Designing a minibinder against the toxin RelE

The target is the addiction module toxin RelE from Campylobacterota: MFKVIYKEEVISDLSILPSDVFLEVMSYFEKYKTNPYLYSKPLYNRGNIKLQGLRKTYVANATYRIVIHIEQEVAKVVSVIAVGKRENKDVYKIANLRNK

The starting minibinder is: MEGQIKKDFQDLQATLIGEVEALLPKSLAEARIGHQATLAKANRGIAKLRKKFGKEEYRPVVEEQVAILIQNVIDKVLEVFLIVNERAKREAAQ

A model of the two together, with the target as the first chain:
Amino acid sequence: MFKVIYKEEVISDLSILPSDVFLEVMSYFEKYKTNPYLYSKPLYNRGNIKLQGLRKTYVANATYRIVIHIEQEVAKVVSVIAVGKRENKDVYKIANLRNK
Amino acid sequence: MEGQIKKDFQDLQATLIGEVEALLPKSLAEARIGHQATLAKANRGIAKLRKKFGKEEYRPVVEEQVAILIQNVIDKVLEVFLIVNERAKREAAQ
């Protein structure tokens, strides 16, 4: 089982989601506990946005993303880094700023 | 001073957890709105406590307490939401 932990800023991300998007995001947080690799896909660097080593989940017909990091060398941990709109790479830019 | 910092964060957490638990008997639609309101309140409460305990010497304790609070609140939201959602599914299937 993986422990799911959250970057502080995720509480704000969750608070502004449309209700149906919120539902889908919560269901993925539960799914990450058992199989985060099944429920996410790898990310790669995108120009100046350094995303290598992170993973994404598509939400709401791919209009939103959950961005996570999976650790399993030391302990089985999923770190939720950002939740937000994919539009204009907003969620990826935000995730890159938070992942320090 | 650390005792007071921890006490204030624990008090905020208890308030937020109680609000989330109060959503258990509500409809799925009402619980969704309530969860998001509680998360917004958590964000404002954290900001208020950071300002109250803003001295640099307090920063390690404050940030540890923020991390604990965020973890516990989101975990409770997920727990309650899964219960409410599962109940709504069973009722719809009848």
């Amino acid at each position: 089982m993986f422990k799911v932990i959250y970057k502080e800023e995720v509480i704000s991300d969750l608070s502004i989601l449309p209700s149906d998007v919120f539902l889908e995001v919560m269901s993925y947080f539960e799914k990450y506990k058992t199989n985060p690799y099944l429920y996410s896909k790898p990310l790669y660097n995108r120009g100046n946005i350094k995303l290598q080593g992170l993973r994404k989940t598509y939400v709401a017909n791919a209009t939103y993303r959950i961005v996570i990091h999976i650790e399993q060398e030391v302990a089985k941990v999923v770190s939720v880094i950002a939740v937000g709109k994919r539009e204009n790479k907003d969620v990826y830019k935000i995730a890159n700023l938070r992942n320090k | 001073m650390e005792g007071q910092i921890k006490k204030d964060f624990q008090d905020l957490q208890a308030t937020l957890i109680g609000e989330v638990e109060a959503l258990l008997p509500k409809s799925l639609a009402e619980a969704r709105i309530g969860h998001q309101a509680t998360l917004a309140k958590a964000n404002r409460g954290i900001a208020k406590l950071r300002k109250k305990f803003g001295k640099e010497e307090y920063r390690p304790v404050v940030e540890e307490q923020v991390a604990i609070l965020i973890q516990n609140v989101i975990d409770k939201v997920l727990e309650v939401f899964l219960i409410v959602n599962e109940r709504a599914k069973r009722e719809a299937a009848q």

Every structure and outcome here comes from computational prediction rather than laboratory measurement.

What does I74L, in the binder's third helix, do? Predicted affinity stays about level, so the starting sequence remains the working design. Isoleucine rests against target Y6 and L14, while leucine keeps Y6 and trades L14 for I11. One hydrophobic contact apparently stands in for another.

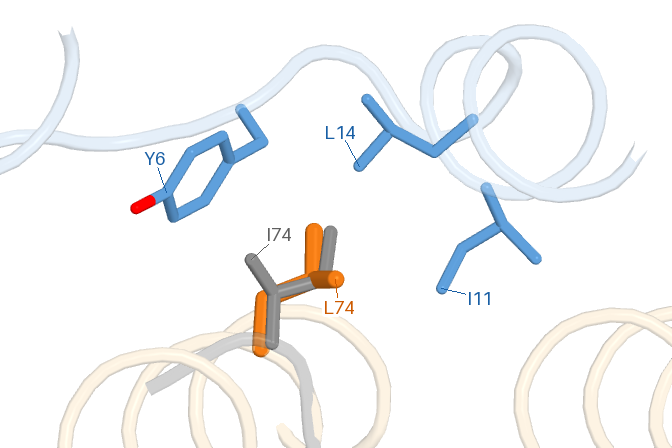
I74L beside target Y6, I11 and L14, with the old side chain gray, the new one orange and target residues blue. Each close-up shows one of several predicted models, with close polar atoms joined by dashes; the discussion ignores those that don't recur across predictions.

How does D75V, one position along, fare? The modelled interaction gets weaker, and aspartate stays. D75 only grazes target V4 and Y6, and valine grazes Y6 alone, while binder Q71 gains a hydrogen bond to that tyrosine's backbone. These contacts do not explain the loss.

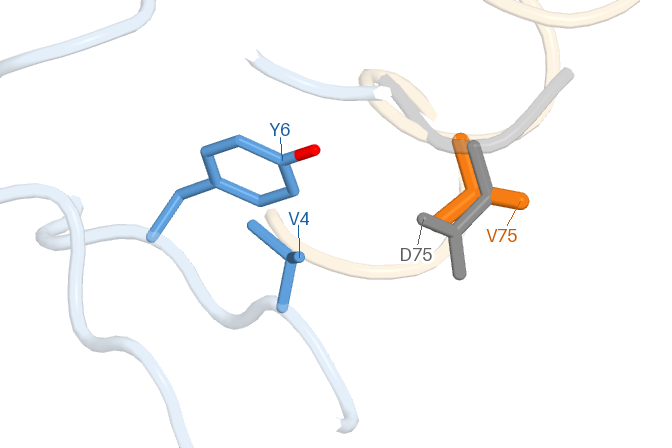
D75V with target V4 and Y6.

What follows from L28I/I70L/I74F, spanning the second and third helices? Predicted affinity falls, and the candidate is dropped. I28 engages target L23 more fully, L70 keeps target E8 and I11, and F74 adds target V10 and I11. However, binder L39 and V66 lose contacts. The larger ring may displace its neighbours, but no single substitution can be blamed.

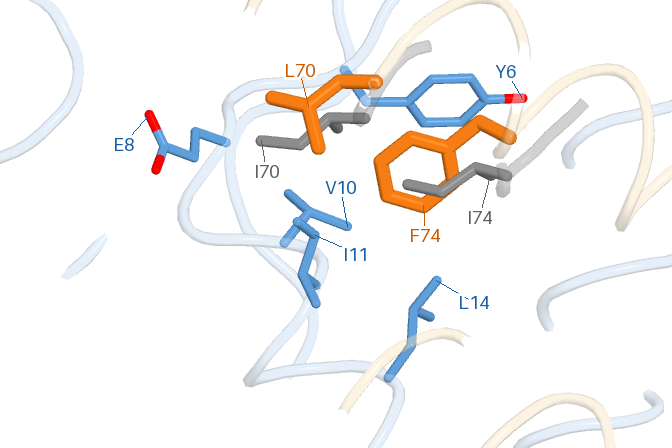
I74F and I70L with target Y6, E8, V10, I11 and L14.

What is the effect of L39F in the second helix? It brings a large predicted gain and becomes the working design. Leucine meets target I11, L14, S15 and F22, whereas phenylalanine meets only I11 and L14. Binder R32 gains a hydrogen bond to the backbone of target L14, though other contacts disappear. The ring may fit this hydrophobic patch better in this setting, but the contacts hardly explain so large an effect.

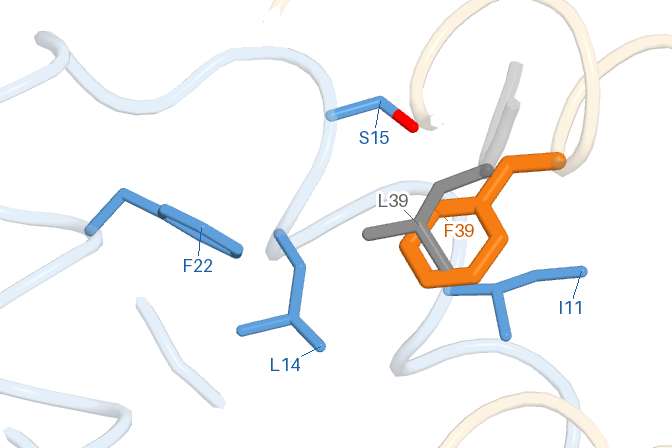
L39F with target I11, L14, S15 and F22.

How does I74L behave with F39 in place? Predicted affinity is essentially unchanged, and isoleucine is retained. Both side chains now lie against target Y6 and I11, suggesting that this patch accepts either shape of a medium-sized aliphatic residue.

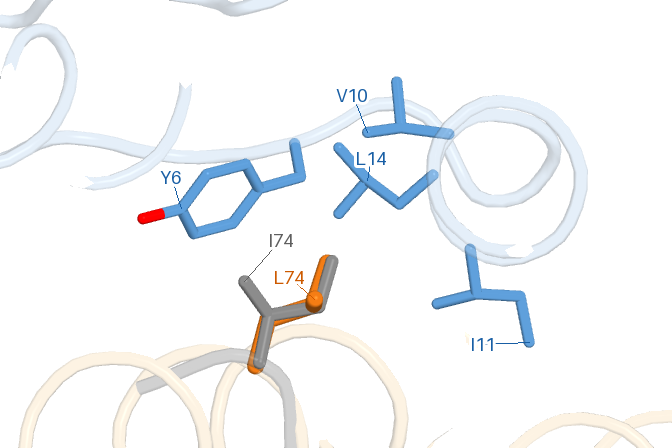
I74L with target Y6, V10, I11 and L14.

What happens with R32M/Q71E/F81H, which alters both contacting helices? The result is a predicted loss, and none is kept. Methionine touches target S19 and F22 but cannot reproduce arginine's hydrogen bonds to the backbone of target L14 and L17. E71 forms a salt bridge with target K3 in place of glutamine's contacts with V4, I5 and Y6. H81 keeps target F22 and adds L23. The lost hydrogen bonds are a plausible cost, though the effects cannot be separated.

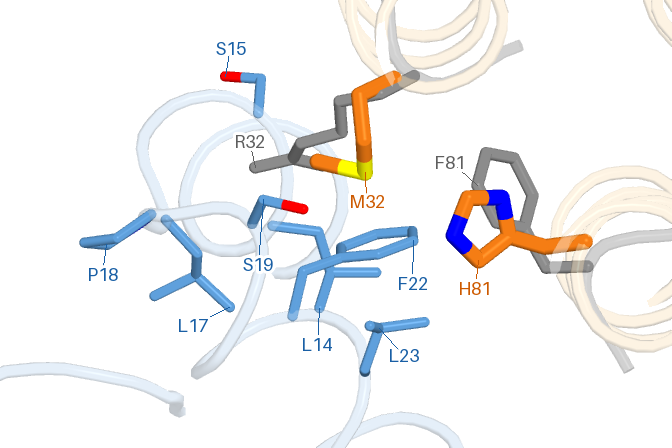
R32M and F81H with target L14, L17, S19, F22 and L23.

Where does A42L/Q71M/L78Q, in the same two helices, lead? The modelled interaction gets stronger, and all three join the working design. L42 settles against target I11, which alanine scarcely reaches. M71 gives up a hydrogen bond to the backbone of target V4 and lies along K3 and I5 of that strand. Q78 keeps leucine's contact with target M26, adds E30 and hydrogen-bonds to K33. A polar tip plausibly suits this charged edge, but the gain belongs to the trio.

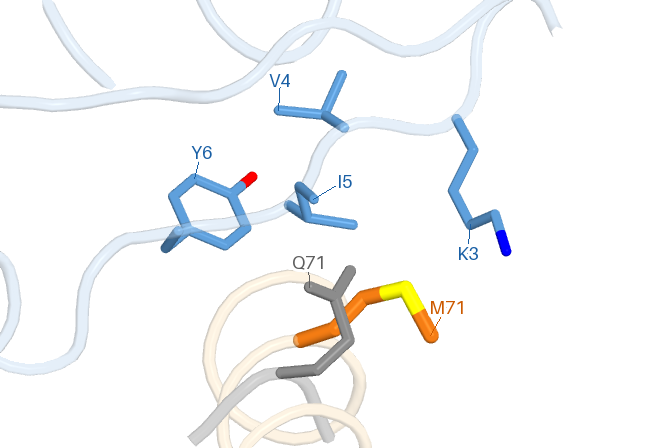
Q71M with target K3, V4, I5 and Y6.

Does N85A, late in the third helix, change anything? It is predicted to be harmless, with no advantage that would carry it forward. Alanine touches target L23 as asparagine does, so the amide seems to add little.

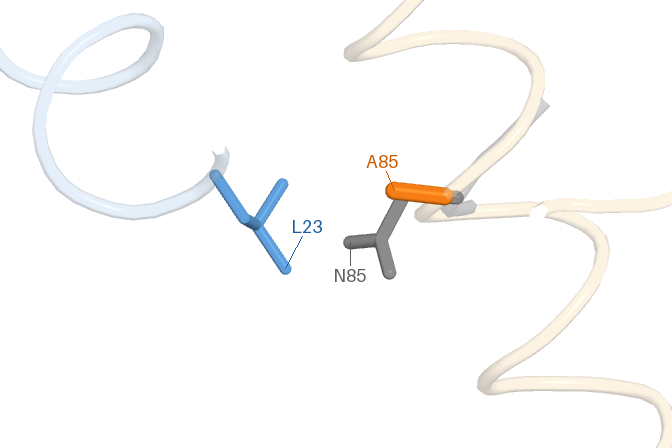
N85A with target L23.

What does the reversal F39L do at this point? Predicted affinity holds roughly steady, and F39 remains. Leucine keeps target I11 and L14 but loses S15, while binder N43 picks up target I11 and a hydrogen bond to S12. Those contacts may compensate, and the ring's earlier advantage appears to depend on the surrounding sequence.

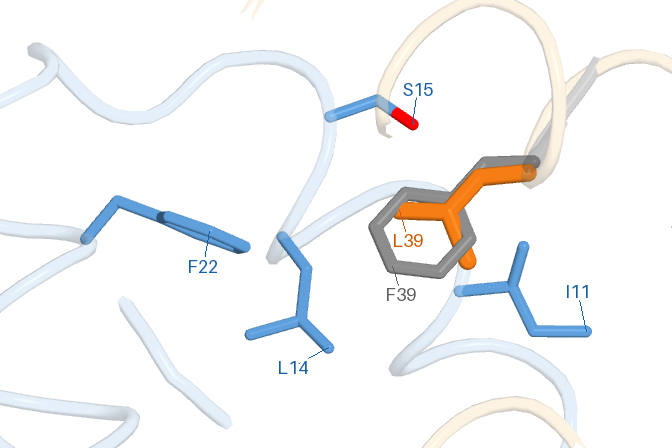
F39L with target I11, L14, S15 and F22.

How does N43A/M71Q/Q78L, a second-helix truncation with two reversals, compare? Predicted affinity falls sharply, so the working design stands. N43 has only slight contacts to lose. Q71 regains the target V4 backbone bond but leaves K3, and L78 holds target M26 without E30 or K33. Binder D75 also loses its salt bridge to target K33, so releasing that lysine may be part of the cost.

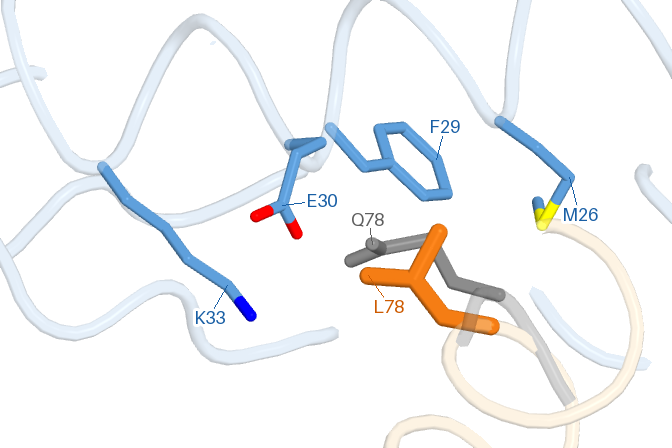
Q78L with target M26, F29, E30 and K33.

What comes of V77F in the third helix? It is predicted to be very harmful, and valine stays. Either side chain contacts target F22, but with phenylalanine, binder R32 loses its hydrogen bonds to the backbone of target L14, S15 and L17. The extra bulk probably shifts how the helices sit, and a new bond from binder H35 to the target L17 backbone does not appear to make up for it.

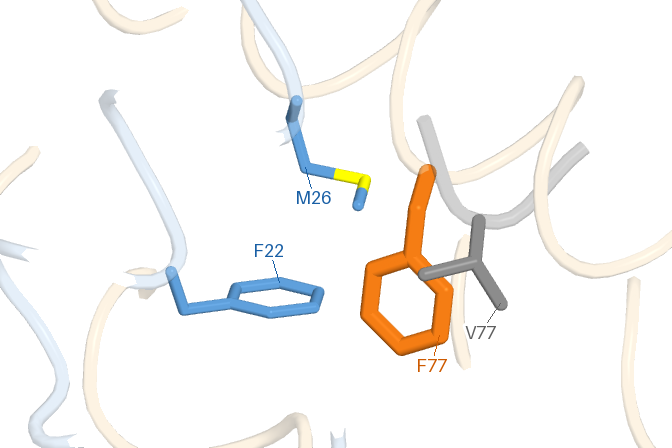
V77F with target F22 and M26.

And R32A/I70T/I74L? The modelled interaction becomes much weaker, and the candidate is set aside. Alanine removes arginine's bonds to the target backbone and its contact with F22. The smaller, more polar T70 keeps target I11 but loses E8, and L74 loses target F29. Binder D75 also parts from target K33, so the damage may be spread across the interface.

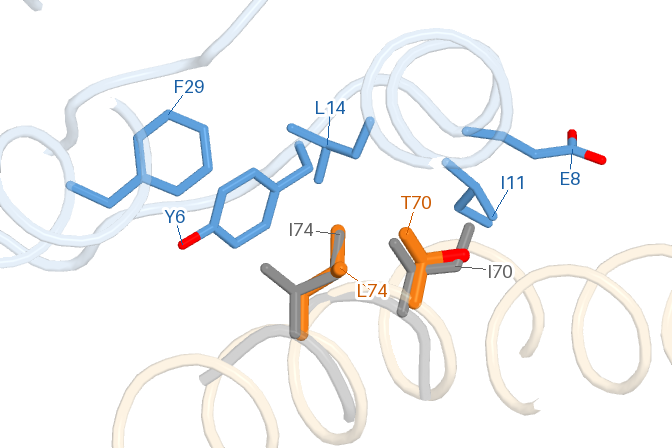
I74L and I70T with target Y6, E8, I11, L14 and F29.

What does H35N do in the second helix? Predicted affinity hardly moves, and histidine is kept. Asparagine sits against target F22, which histidine only brushes, and binder N43 reaches target I11. Added contact does not necessarily bring a predicted gain.

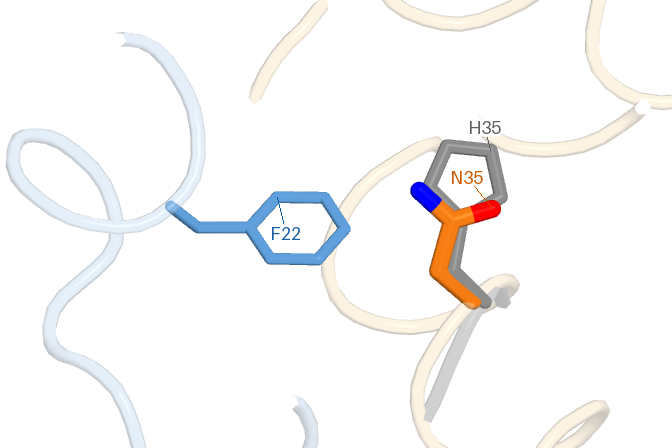
H35N with target F22.

How does D75Y/Q78W/L82S, along one face of the third helix, turn out? It gives a large predicted loss and is discarded. Tyrosine forfeits aspartate's hydrogen bond to target Y6 and salt bridge to K33. Tryptophan retains target M26 but neither E30 nor K33, and serine gives up leucine's contacts with target M26, S27 and E30. Together they seem to remove both polar pairing and hydrophobic cover from this target helix.

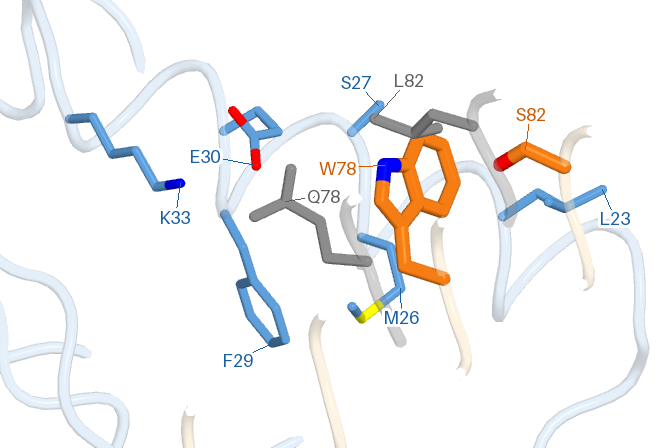
Q78W and L82S with target L23, M26, S27, E30 and K33.

What is the result of R32A/M71Q/I74L? Predicted affinity drops steeply, leaving the working design as it is. A32 touches target F22 and L23 but makes none of arginine's hydrogen bonds. Q71 bonds to the backbone of target V4, and L74 exchanges target L14 and F29 for I11. Binder D75 and Q78 both release target K33, so the loss may reflect two polar anchors failing together.

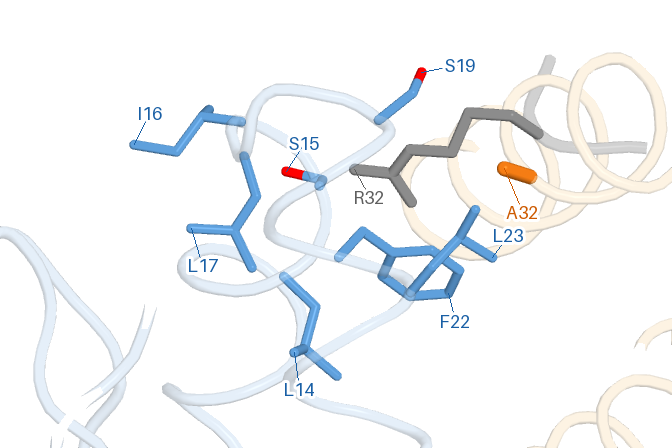
R32A with target L14, S15, L17, F22 and L23.

What about F39L/M71Q/I74L? The modelled interaction weakens, and the set is not adopted. L39 loses target S15, L74 loses target F29, and Q71 adds the target V4 backbone bond. Target K33 again loses its links to binder D75 and Q78. F39L and I74L are each about neutral alone, the latter in earlier designs, which points to M71Q or to a combined effect.

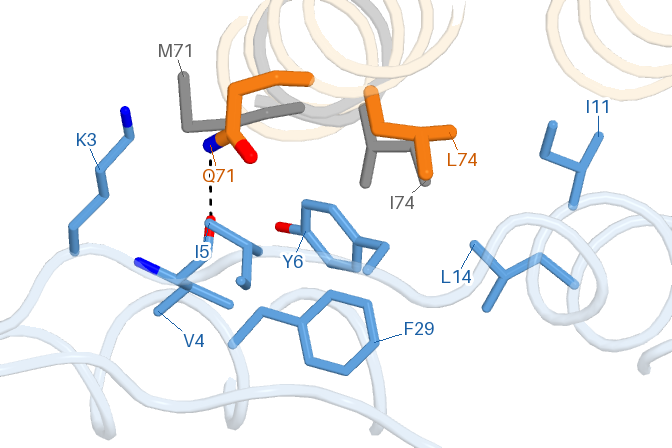
M71Q and I74L with target K3, V4, I5, Y6, L14 and F29.

How does the design respond to F39L/V66Y/Q78M? The combination is predicted to be harmful and is left behind. L39 again loses target S15, and Y66, in the third helix, finds no lasting partner where valine skims target E8. Methionine lies against target M26, F29 and E30 but lacks glutamine's hydrogen bond to K33. That bond may matter, although this candidate does not isolate it.

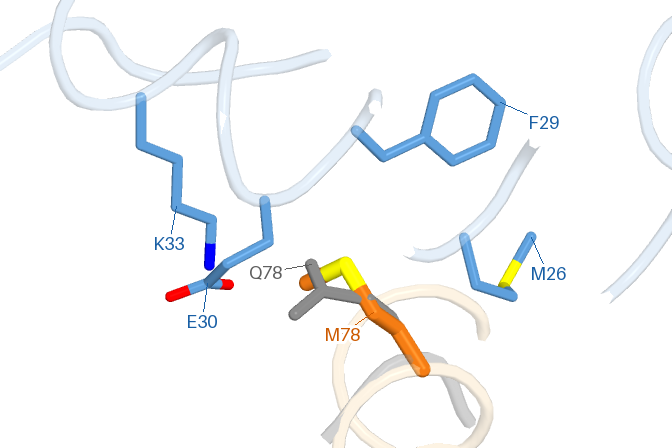
Q78M with target M26, F29, E30 and K33.

What does R32A do by itself? Predicted affinity falls, so arginine stays. Its long side chain lies against target F22 and donates hydrogen bonds to the backbone of L14, S15 and L17, where a target helix ends and carbonyl groups are typically exposed. Alanine merely brushes target S19, and binder Q36 and Q78 also lose hydrogen bonds. Arginine thus seems to help seat the wider interface.

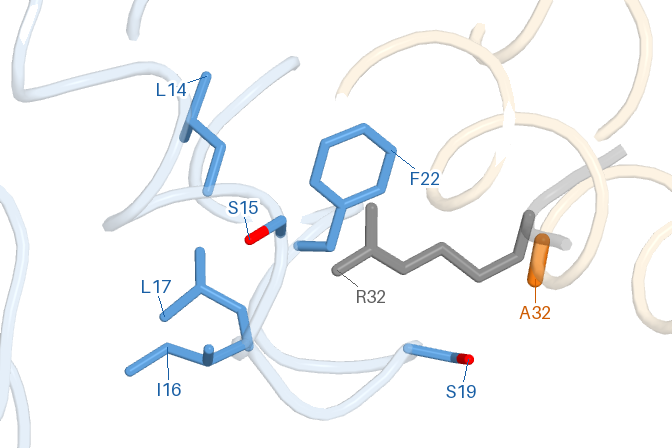
R32A with target L14, S15, L17, S19 and F22.

The best design overall carries L39F/A42L/Q71M/L78Q, with a confidently modelled interface and a large predicted gain over the start: MEGQIKKDFQDLQATLIGEVEALLPKSLAEARIGHQATFAKLNRGIAKLRKKFGKEEYRPVVEEQVAILIMNVIDKVQEVFLIVNERAKREAAQ

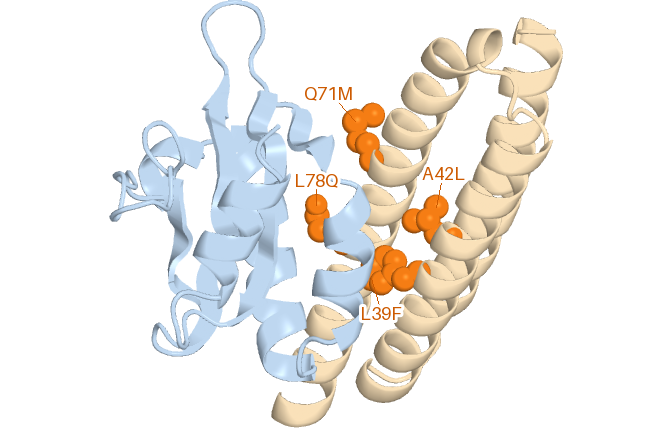
The final complex, with the target pale blue, the binder pale orange and side chains that differ from the start as orange spheres.

The predictions favor a hydrophobic centre flanked by polar anchors. Binder F39, L42, I70 and I74 cover the patch around target Y6, I11 and L14, while binder M71 lies along the target strand. Phenylalanine at 39 brings a large predicted gain in the starting design, although leucine does about as well once L42, M71 and Q78 are present. On one flank, the models favor arginine at 32 to bond with the target backbone. On the other, they favor binder D75 and Q78 paired with target K33, and binder L82 against target M26, though the evidence for positions 42, 70, 71, 78 and 82 comes only from combined substitutions.

Binder positions 35, 74 and 85 tolerate the modest single substitutions tried. The predictions argue against shortening R32 to alanine, putting valine at 75 or a bulky ring at 77, and using combinations that leave target K33 without its polar partners.